The chemical problem at this site is one of mixed character. The target is a bacterial ferredoxin, and the surface in question is almost entirely helical. Greasy side chains lie along it, but arginines sit among them, together with a histidine, small polar threonines and serines, and the occasional acid. A binder has to cover the oily parts while giving the positive charges something agreeable to face.

Here is the target sequence: MTASKSLSRRTKPVIQALPDPCQSCLQQAEICREQARDAVRLKRFRAAFGLFTTASSLCRHVFSGKEADEPTRLRATECLRQIDIEMATYAELARTLERH

Our binder is an antibody Fv, a heavy and a light variable domain: VH: QVQLVESGGGVVQPGRSLRLSCAASGFTFSKHKMHWVRQAPGKGLEWVAVIRYFGDITYYTDSVKGRFTISRDNSKNTLYLQMNTLRAEDTAVYYCAREGPGLTYGYGPGMDVWGKGTTVTVSS VL: DIQMTQSPSSLSASVGDRVTITCRASQSIYNDLNWYQQKPGKAPKLLIYAADNLESGVPSRFSGSGSGTDFTLTISSLQPEDFATYYCQQMLMLPYTFGGGTKVEIK

In silico complex, binder last:
Amino acid sequence: MTASKSLSRRTKPVIQALPDPCQSCLQQAEICREQARDAVRLKRFRAAFGLFTTASSLCRHVFSGKEADEPTRLRATECLRQIDIEMATYAELARTLERH
Amino acid sequence: QVQLVESGGGVVQPGRSLRLSCAASGFTFSKHKMHWVRQAPGKGLEWVAVIRYFGDITYYTDSVKGRFTISRDNSKNTLYLQMNTLRAEDTAVYYCAREGPGLTYGYGPGMDVWGKGTTVTVSS
Amino acid sequence: DIQMTQSPSSLSASVGDRVTITCRASQSIYNDLNWYQQKPGKAPKLLIYAADNLESGVPSRFSGSGSGTDFTLTISSLQPEDFATYYCQQMLMLPYTFGGGTKVEIK
């Protein structure tokens, strides 16, 4: 996996036409997660963690909306869990690179 | 009883350092992101820094980056702010604040618990 | 950075008045907007999270509305204990910025 996948991610459209607002937030969170991973590949860890934090906020929007059904809440919960794992992994990577 | 209590404020000259502490009680400290927020005399609230659950990730407002270090000791239920190279514009009341448990349905992350504040005055 | 603009910066009102405070974000923050109350010499207190969710123990005369960029805090019938400065805050993206505050004074 290259640190700079320069092709596809910079041209992703803003997701606007979904019938379920909670699904749109989850799609936007995935866009932020992919942008964060791109920043990690470029060793831009401050930027990456900011983007992962935004993705977490978008996932939490699902719980604040009050209209989300149970499957959508479960997807948001899993998304939050995965983001936490990713952030911890890349924080360790950042510390390892700093020590060298 | 959920509580946050700051300490360590004082009057110092520019260029000096101070370390603030925030003692947490009445909740599981390690399950919450923690924040510092400051308020200069007669001014509004300014967000300063955040630290994640295990101290693995921190983030700072630009005006303090490189000078301030947020940290936590989950075994002592304590949050810290190391403030180096203090400037007159750092004069403020400093609050520690708990971020709410954002995964619980019906509860947003807002800063739901605040300490009383501790005053830092940077004056020659 | 997301800029949060509050208006008015201050207002005077009588007990029993309906008070409206507005907050505008420089870009969409969805519903990630909190309202805080701060009385002189005290720490801020969370009133409303996620735009329109009333925090436990907050009187029902407080309400929030809005989404996207435009948000409103309403006090339906102002009480003497509501003399305070009110702040909005976005928590969508770091740094988590506050509005400039609105001071509510009783005539």

Numbering simply runs along each chain as shown. Binder residues carry the prefix H: or L:, and residues without a prefix belong to the target. Every structure and binding effect I describe is computed, plausible perhaps, but not measured.

In the starting model, H:I57 sits against F49, M87 and A91, H:D62 pairs with R46, H:E99 pairs with R60, and the light chain covers T53, T54 and L58. Each variant is compared with the running best.

## Variant 1: H:G106L

The substitution is H:G106L, and it is predicted to impair binding severely. The running best stays as it is.

H:G106 lies in CDR-H3, where it makes only slight contact with F63. Leucine is greasy, as F63 is, so the swap looks reasonable on paper. Yet the model no longer settles on a way for the antibody to sit, and no new contacts can be read. A likely reason is size: glycine has no side chain, and leucine needs room that this loop may not have.

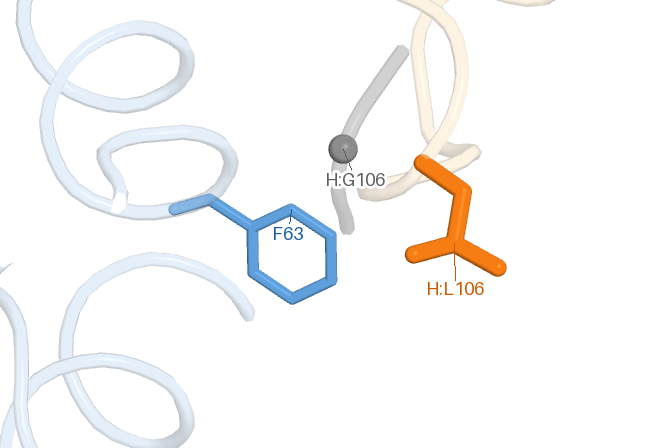
H:G106L in close-up, with the old side chain in gray, the new one in orange and the target's F63 in blue. In every panel, a dashed line is a polar contact in that particular model; the text follows the consensus of the predictions, so the two can differ.

## Variant 2: H:Y105F

Next door in CDR-H3 comes H:Y105F. Predicted affinity falls steeply, so the starting design remains the running best.

This substitution removes a single hydroxyl and keeps the ring. In the running best, H:Y105 lies against R73, with no hydrogen bond listed. The variant has no dependable placement on the target. Losing the polar hydroxyl may matter, but the one contact we see doesn't explain so large a drop.

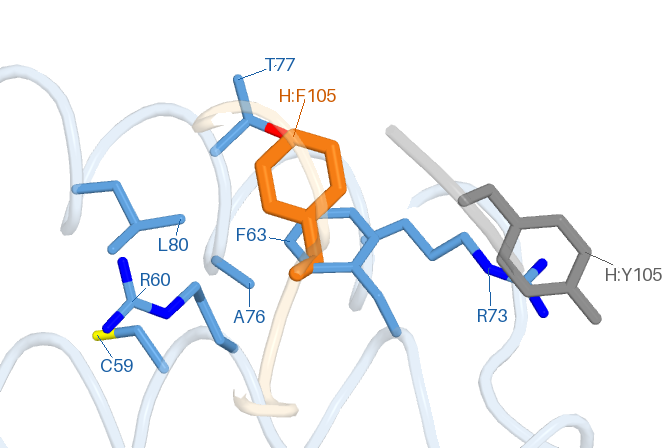
H:Y105F, laid onto the earlier design's pose, near target residues including R73, T77 and L80.

## Variant 3: H:Y105F with L:Y96K

Now the same heavy-chain substitution is paired with L:Y96K in CDR-L3. The pair is predicted to bind far worse, and it is not carried forward.

L:Y96 touches T53 only lightly, and lysine would swap its aromatic ring for a flexible positive chain. Again the binding pose is unresolved. Since H:Y105F alone already does badly, this result can't tell us what L:Y96K contributes.

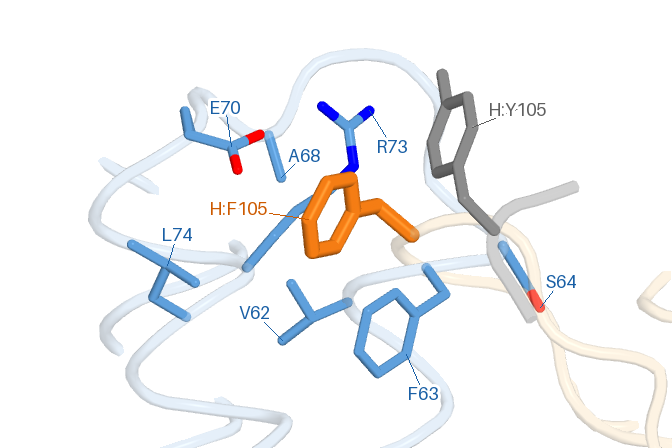
H:Y105F from the paired variant, laid onto the earlier design's pose, near target residues including F63, E70 and R73.

## Variant 4: H:I57L

H:I57L, in CDR-H2, is predicted to weaken binding greatly. The running best keeps its isoleucine.

H:I57 fills a greasy patch made by F49, M87 and A91. Leucine has the same number of carbons and is just as oily, so hydrophobicity can't be the issue. What changes is where the side chain branches, and the likeliest inference is that shape matters here. The model finds no reliable arrangement for the leucine version.

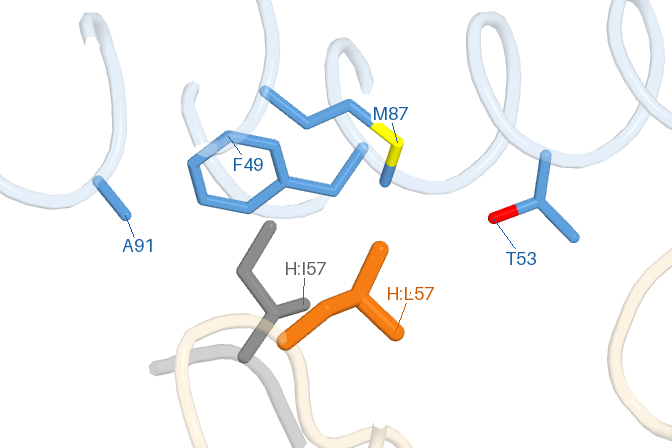
H:I57L, laid onto the earlier design's pose, with F49, T53, M87 and A91 of the target.

## Variant 5: H:Y105L

Back to CDR-H3 for H:Y105L. This variant, too, is predicted to bind much worse, and the running best is unchanged.

Leucine gives up both the ring and the hydroxyl that tyrosine holds beside R73. The predicted complex loses its definition, as it does with phenylalanine. Both replacements lack a polar group, which hints that this position prefers one, though the contacts don't prove it.

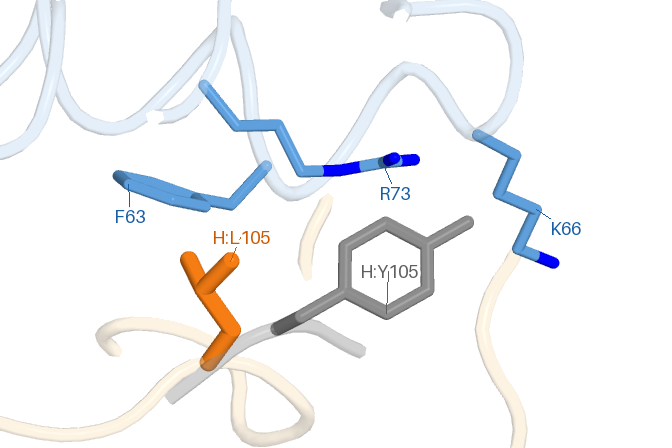
H:Y105L, laid onto the earlier design's pose, with F63, K66 and R73 of the target.

## Variant 6: H:E99Y

The substitution H:E99Y, also in CDR-H3, is predicted to weaken binding by a wide margin. We keep the glutamate.

H:E99 forms a salt bridge with R60. Tyrosine could still lie against an arginine, but it is neutral, so the charge pairing goes. That is the probable cost, especially as H:K33 already places a like charge close to R60. No trustworthy pose emerges to show what the tyrosine does instead.

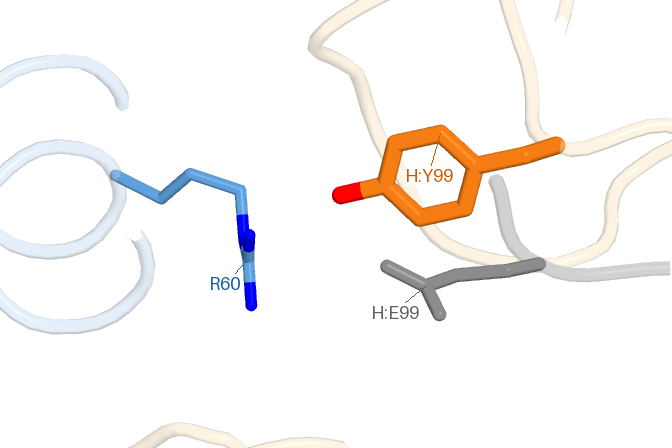
H:E99Y in close-up, with R60 of the target.

## Variant 7: H:Y53D with H:I57A

Two CDR-H2 substitutions arrive together, H:Y53D and H:I57A. Predicted affinity falls, clearly though less drastically than in the variants so far, and neither is kept.

H:Y53 grazes D84, so aspartate there would bring one acid towards another. H:I57A shrinks the side chain that covers F49, M87 and A91. Either change could plausibly hurt, through charge or through lost greasy contact. They came as a pair, the pose is uncertain, and the blame can't be divided.

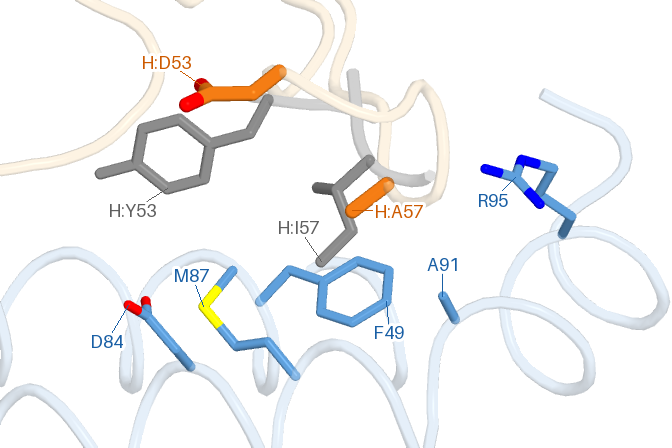
H:I57A and H:Y53D in close-up, with target residues including F49, D84, M87 and A91.

## Variant 8: L:D32Q

In CDR-L1 we try L:D32Q, and it is predicted to improve binding. It becomes the running best.

L:D32 makes only marginal contact with S57. Glutamine is longer and uncharged, and in the new model it rests against both S57 and H61. The extra reach is a fair explanation: a side chain that was nearly idle now covers part of the target.

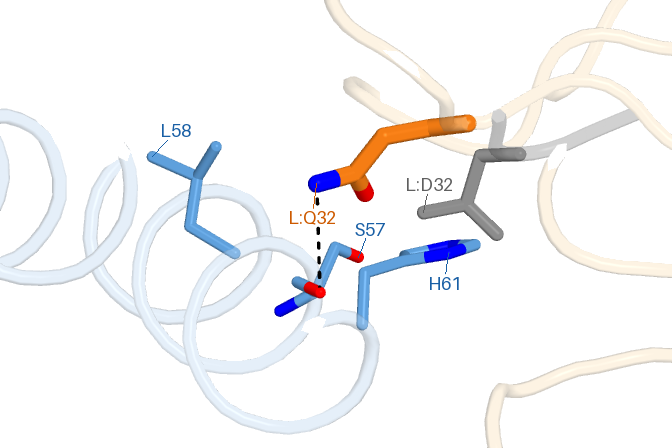
L:D32Q in close-up, with S57, L58 and H61 of the target.

## Variant 9: H:Y59G with H:G102Q

On that new background come H:Y59G, in CDR-H2, and H:G102Q, in CDR-H3. Together they are predicted to impair binding badly, and the running best stands.

H:Y59 lies along R46 and hydrogen-bonds to it; glycine has no side chain to do either. H:G102 has no lasting contact with the target, so glutamine's effect there is harder to guess. The loss at R46 is a natural suspect, but the two substitutions aren't separated, and the model offers no firm pose.

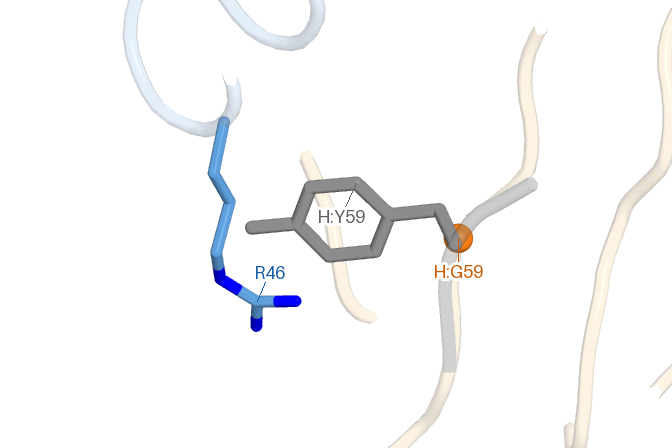
H:Y59G, laid onto the earlier design's pose, with R46 of the target.

## Variant 10: L:L92F

L:L92F, in CDR-L3, is predicted to strengthen binding, and it joins L:D32Q in the running best.

L:L92 covers T54 and L58. Phenylalanine keeps both and adds S57, while the backbone hydrogen bond at this position moves from T54 to S57. A larger, flat aromatic surface probably suits this greasy and weakly polar stretch. Elsewhere, H:Y107 now meets S64 and L:Q32 hydrogen-bonds to R60, while L:N53 loses its hydrogen bond to K66.

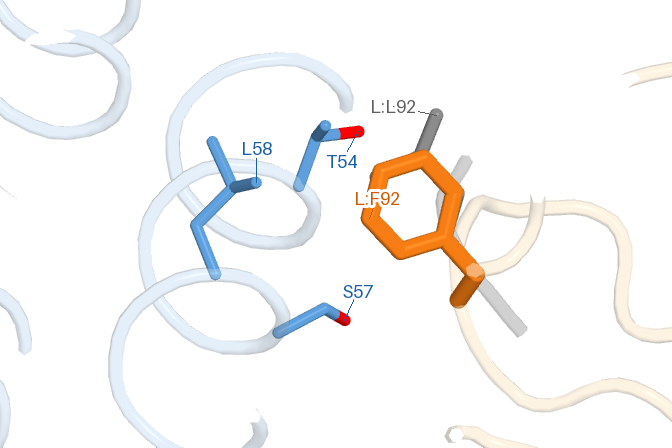
L:L92F in close-up, with T54, S57 and L58 of the target.

## Variant 11: H:Y105A with L:Y30E

This variant combines H:Y105A with L:Y30E in CDR-L1. It is predicted to bind far worse, so both tyrosines stay.

In the current running best, H:Y105 has richer contacts than at the start: it touches T77, L80 and R81, and hydrogen-bonds to D84. L:Y30 covers C25, L58 and H61 and hydrogen-bonds to Q28. Alanine is too small to replace the first set, and glutamate puts a charge beside greasy L58. Either could be responsible, and the unresolved pose doesn't help us choose.

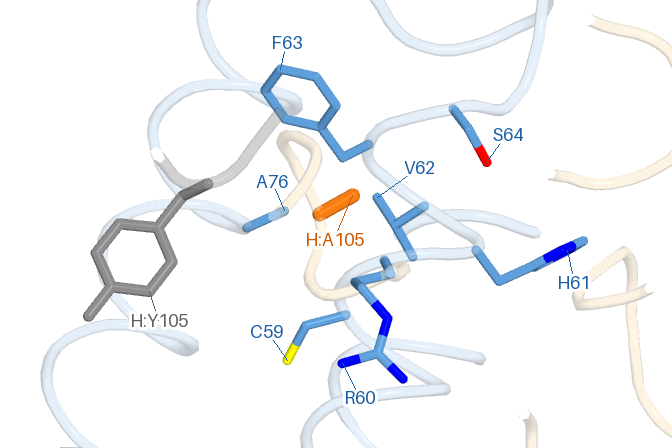
H:Y105A, laid onto the earlier design's pose, near target residues including R60, F63 and A76.

## Variant 12: L:Y30L

L:Y30L tests that light-chain position by itself. Predicted affinity falls, plainly but not hugely, and the tyrosine remains.

This time the model shows the new contacts. Leucine still touches H61 but gives up C25, L58 and the hydrogen bond to Q28. L:N31 also loses its backbone hydrogen bond to H61. Tyrosine's larger ring and its hydroxyl are the likely difference, since leucine is greasy enough but offers neither.

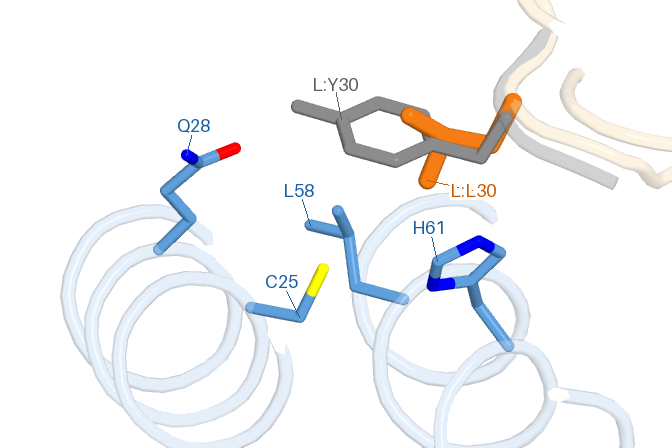
L:Y30L in close-up, with C25, Q28, L58 and H61 of the target.

## Variant 13: L:L94I

L:L94I, in CDR-L3, is predicted to weaken binding severely. Leucine is retained.

L:L94 sits against T53, and isoleucine, equally greasy, hardly reaches it. The disturbance spreads: H:Y59 turns from R46 to F49, and H:D62 loses its salt bridge with R46. Side-chain shape again seems the best inference, because size and polarity barely change.

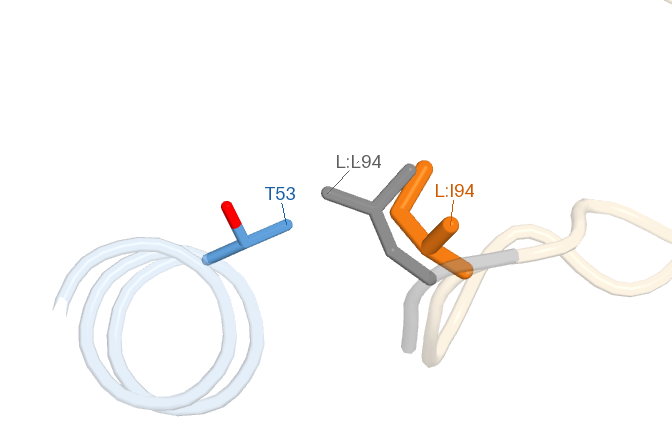
L:L94I in close-up, with T53 of the target.

## Variant 14: H:R52W with H:Y105R

Here H:R52W, in CDR-H2, joins H:Y105R, in CDR-H3. The pair is predicted to improve binding, and both substitutions enter the running best.

H:R52W gives up a salt bridge with D84 but keeps its contact with M87. H:R105 has no lasting contact at all, where tyrosine had several. Meanwhile H:L103 gains F63, T77 and L80. Perhaps leucine moves into space the tyrosine leaves, a good match for a greasy side chain. Which substitution earns the gain remains unknown.

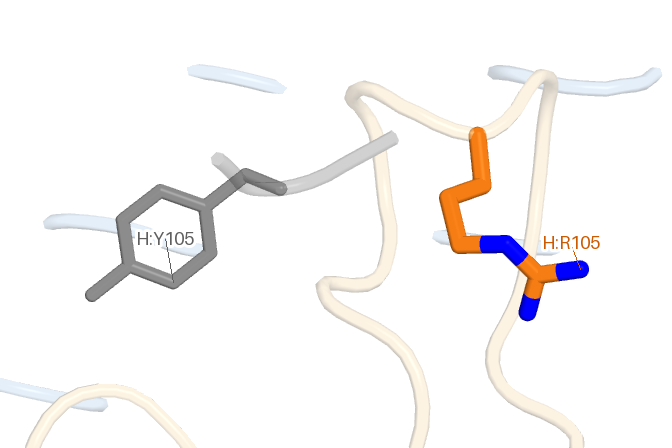
H:Y105R, with the old binder laid onto the new pose; no target residue is close enough to be drawn.

## Variant 15: H:Y59Q with L:M93S

H:Y59Q is combined with L:M93S in CDR-L3. Predicted affinity holds about level, so the running best is not replaced.

H:Q59 still hydrogen-bonds to R46, now to its backbone, while L:S93 barely reaches T54. The salt bridge between H:D62 and R46 disappears, as does the contact between H:L103 and F63. Glutamine's polar side chain may offset part of these losses, but the contacts alone don't explain an even result.

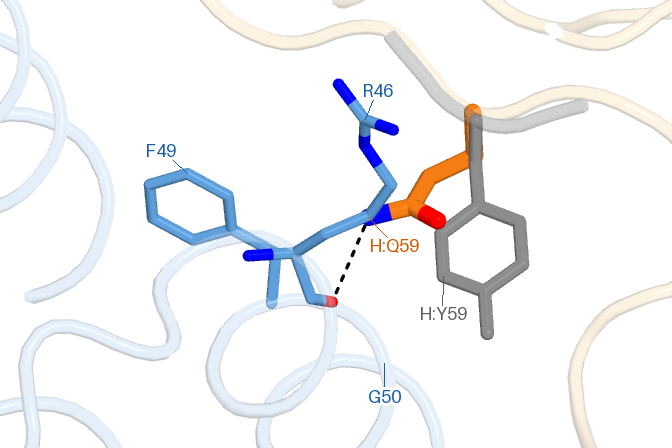
H:Y59Q in close-up, with R46, F49 and G50 of the target.

## The best design

The overall best is the design from variant 14, carrying L:D32Q, L:L92F, H:R52W and H:Y105R. It is predicted to bind far better than the start.

Its sequence is: VH: QVQLVESGGGVVQPGRSLRLSCAASGFTFSKHKMHWVRQAPGKGLEWVAVIWYFGDITYYTDSVKGRFTISRDNSKNTLYLQMNTLRAEDTAVYYCAREGPGLTRGYGPGMDVWGKGTTVTVSS VL: DIQMTQSPSSLSASVGDRVTITCRASQSIYNQLNWYQQKPGKAPKLLIYAADNLESGVPSRFSGSGSGTDFTLTISSLQPEDFATYYCQQMFMLPYTFGGGTKVEIK

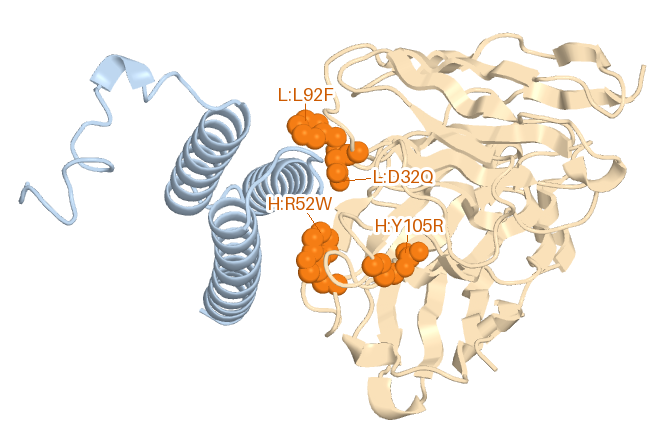
The whole final complex, with the target in pale blue, the binder in pale orange, and the side chains that differ from the start as orange spheres.

## What this target wants from a binder

The predictions favor a greasy, well-shaped core. At H:57, keep isoleucine against F49, M87 and A91: leucine fails alone, and alanine fails in company. At L:94, keep leucine against T53. At L:92, a large aromatic suits T54, S57 and L58, and at L:30 tyrosine does better than leucine beside C25, L58 and H61.

Around R46, the predictions favor a polar side chain at H:59 that can hydrogen-bond, with H:D62 supplying negative charge. Glutamine at H:59 roughly holds level and glycine does not, though both were tested with partners. At L:32, a neutral side chain with some reach beats a short acid.

H:E99 is worth keeping, since tyrosine fares badly there, although its salt bridge with R60 is not among the final contacts. H:105 remains a puzzle: phenylalanine and leucine fail, alanine fails in a pair, and arginine succeeds only alongside H:R52W. The safest reading is to avoid purely greasy side chains there, and to avoid bulk at H:106.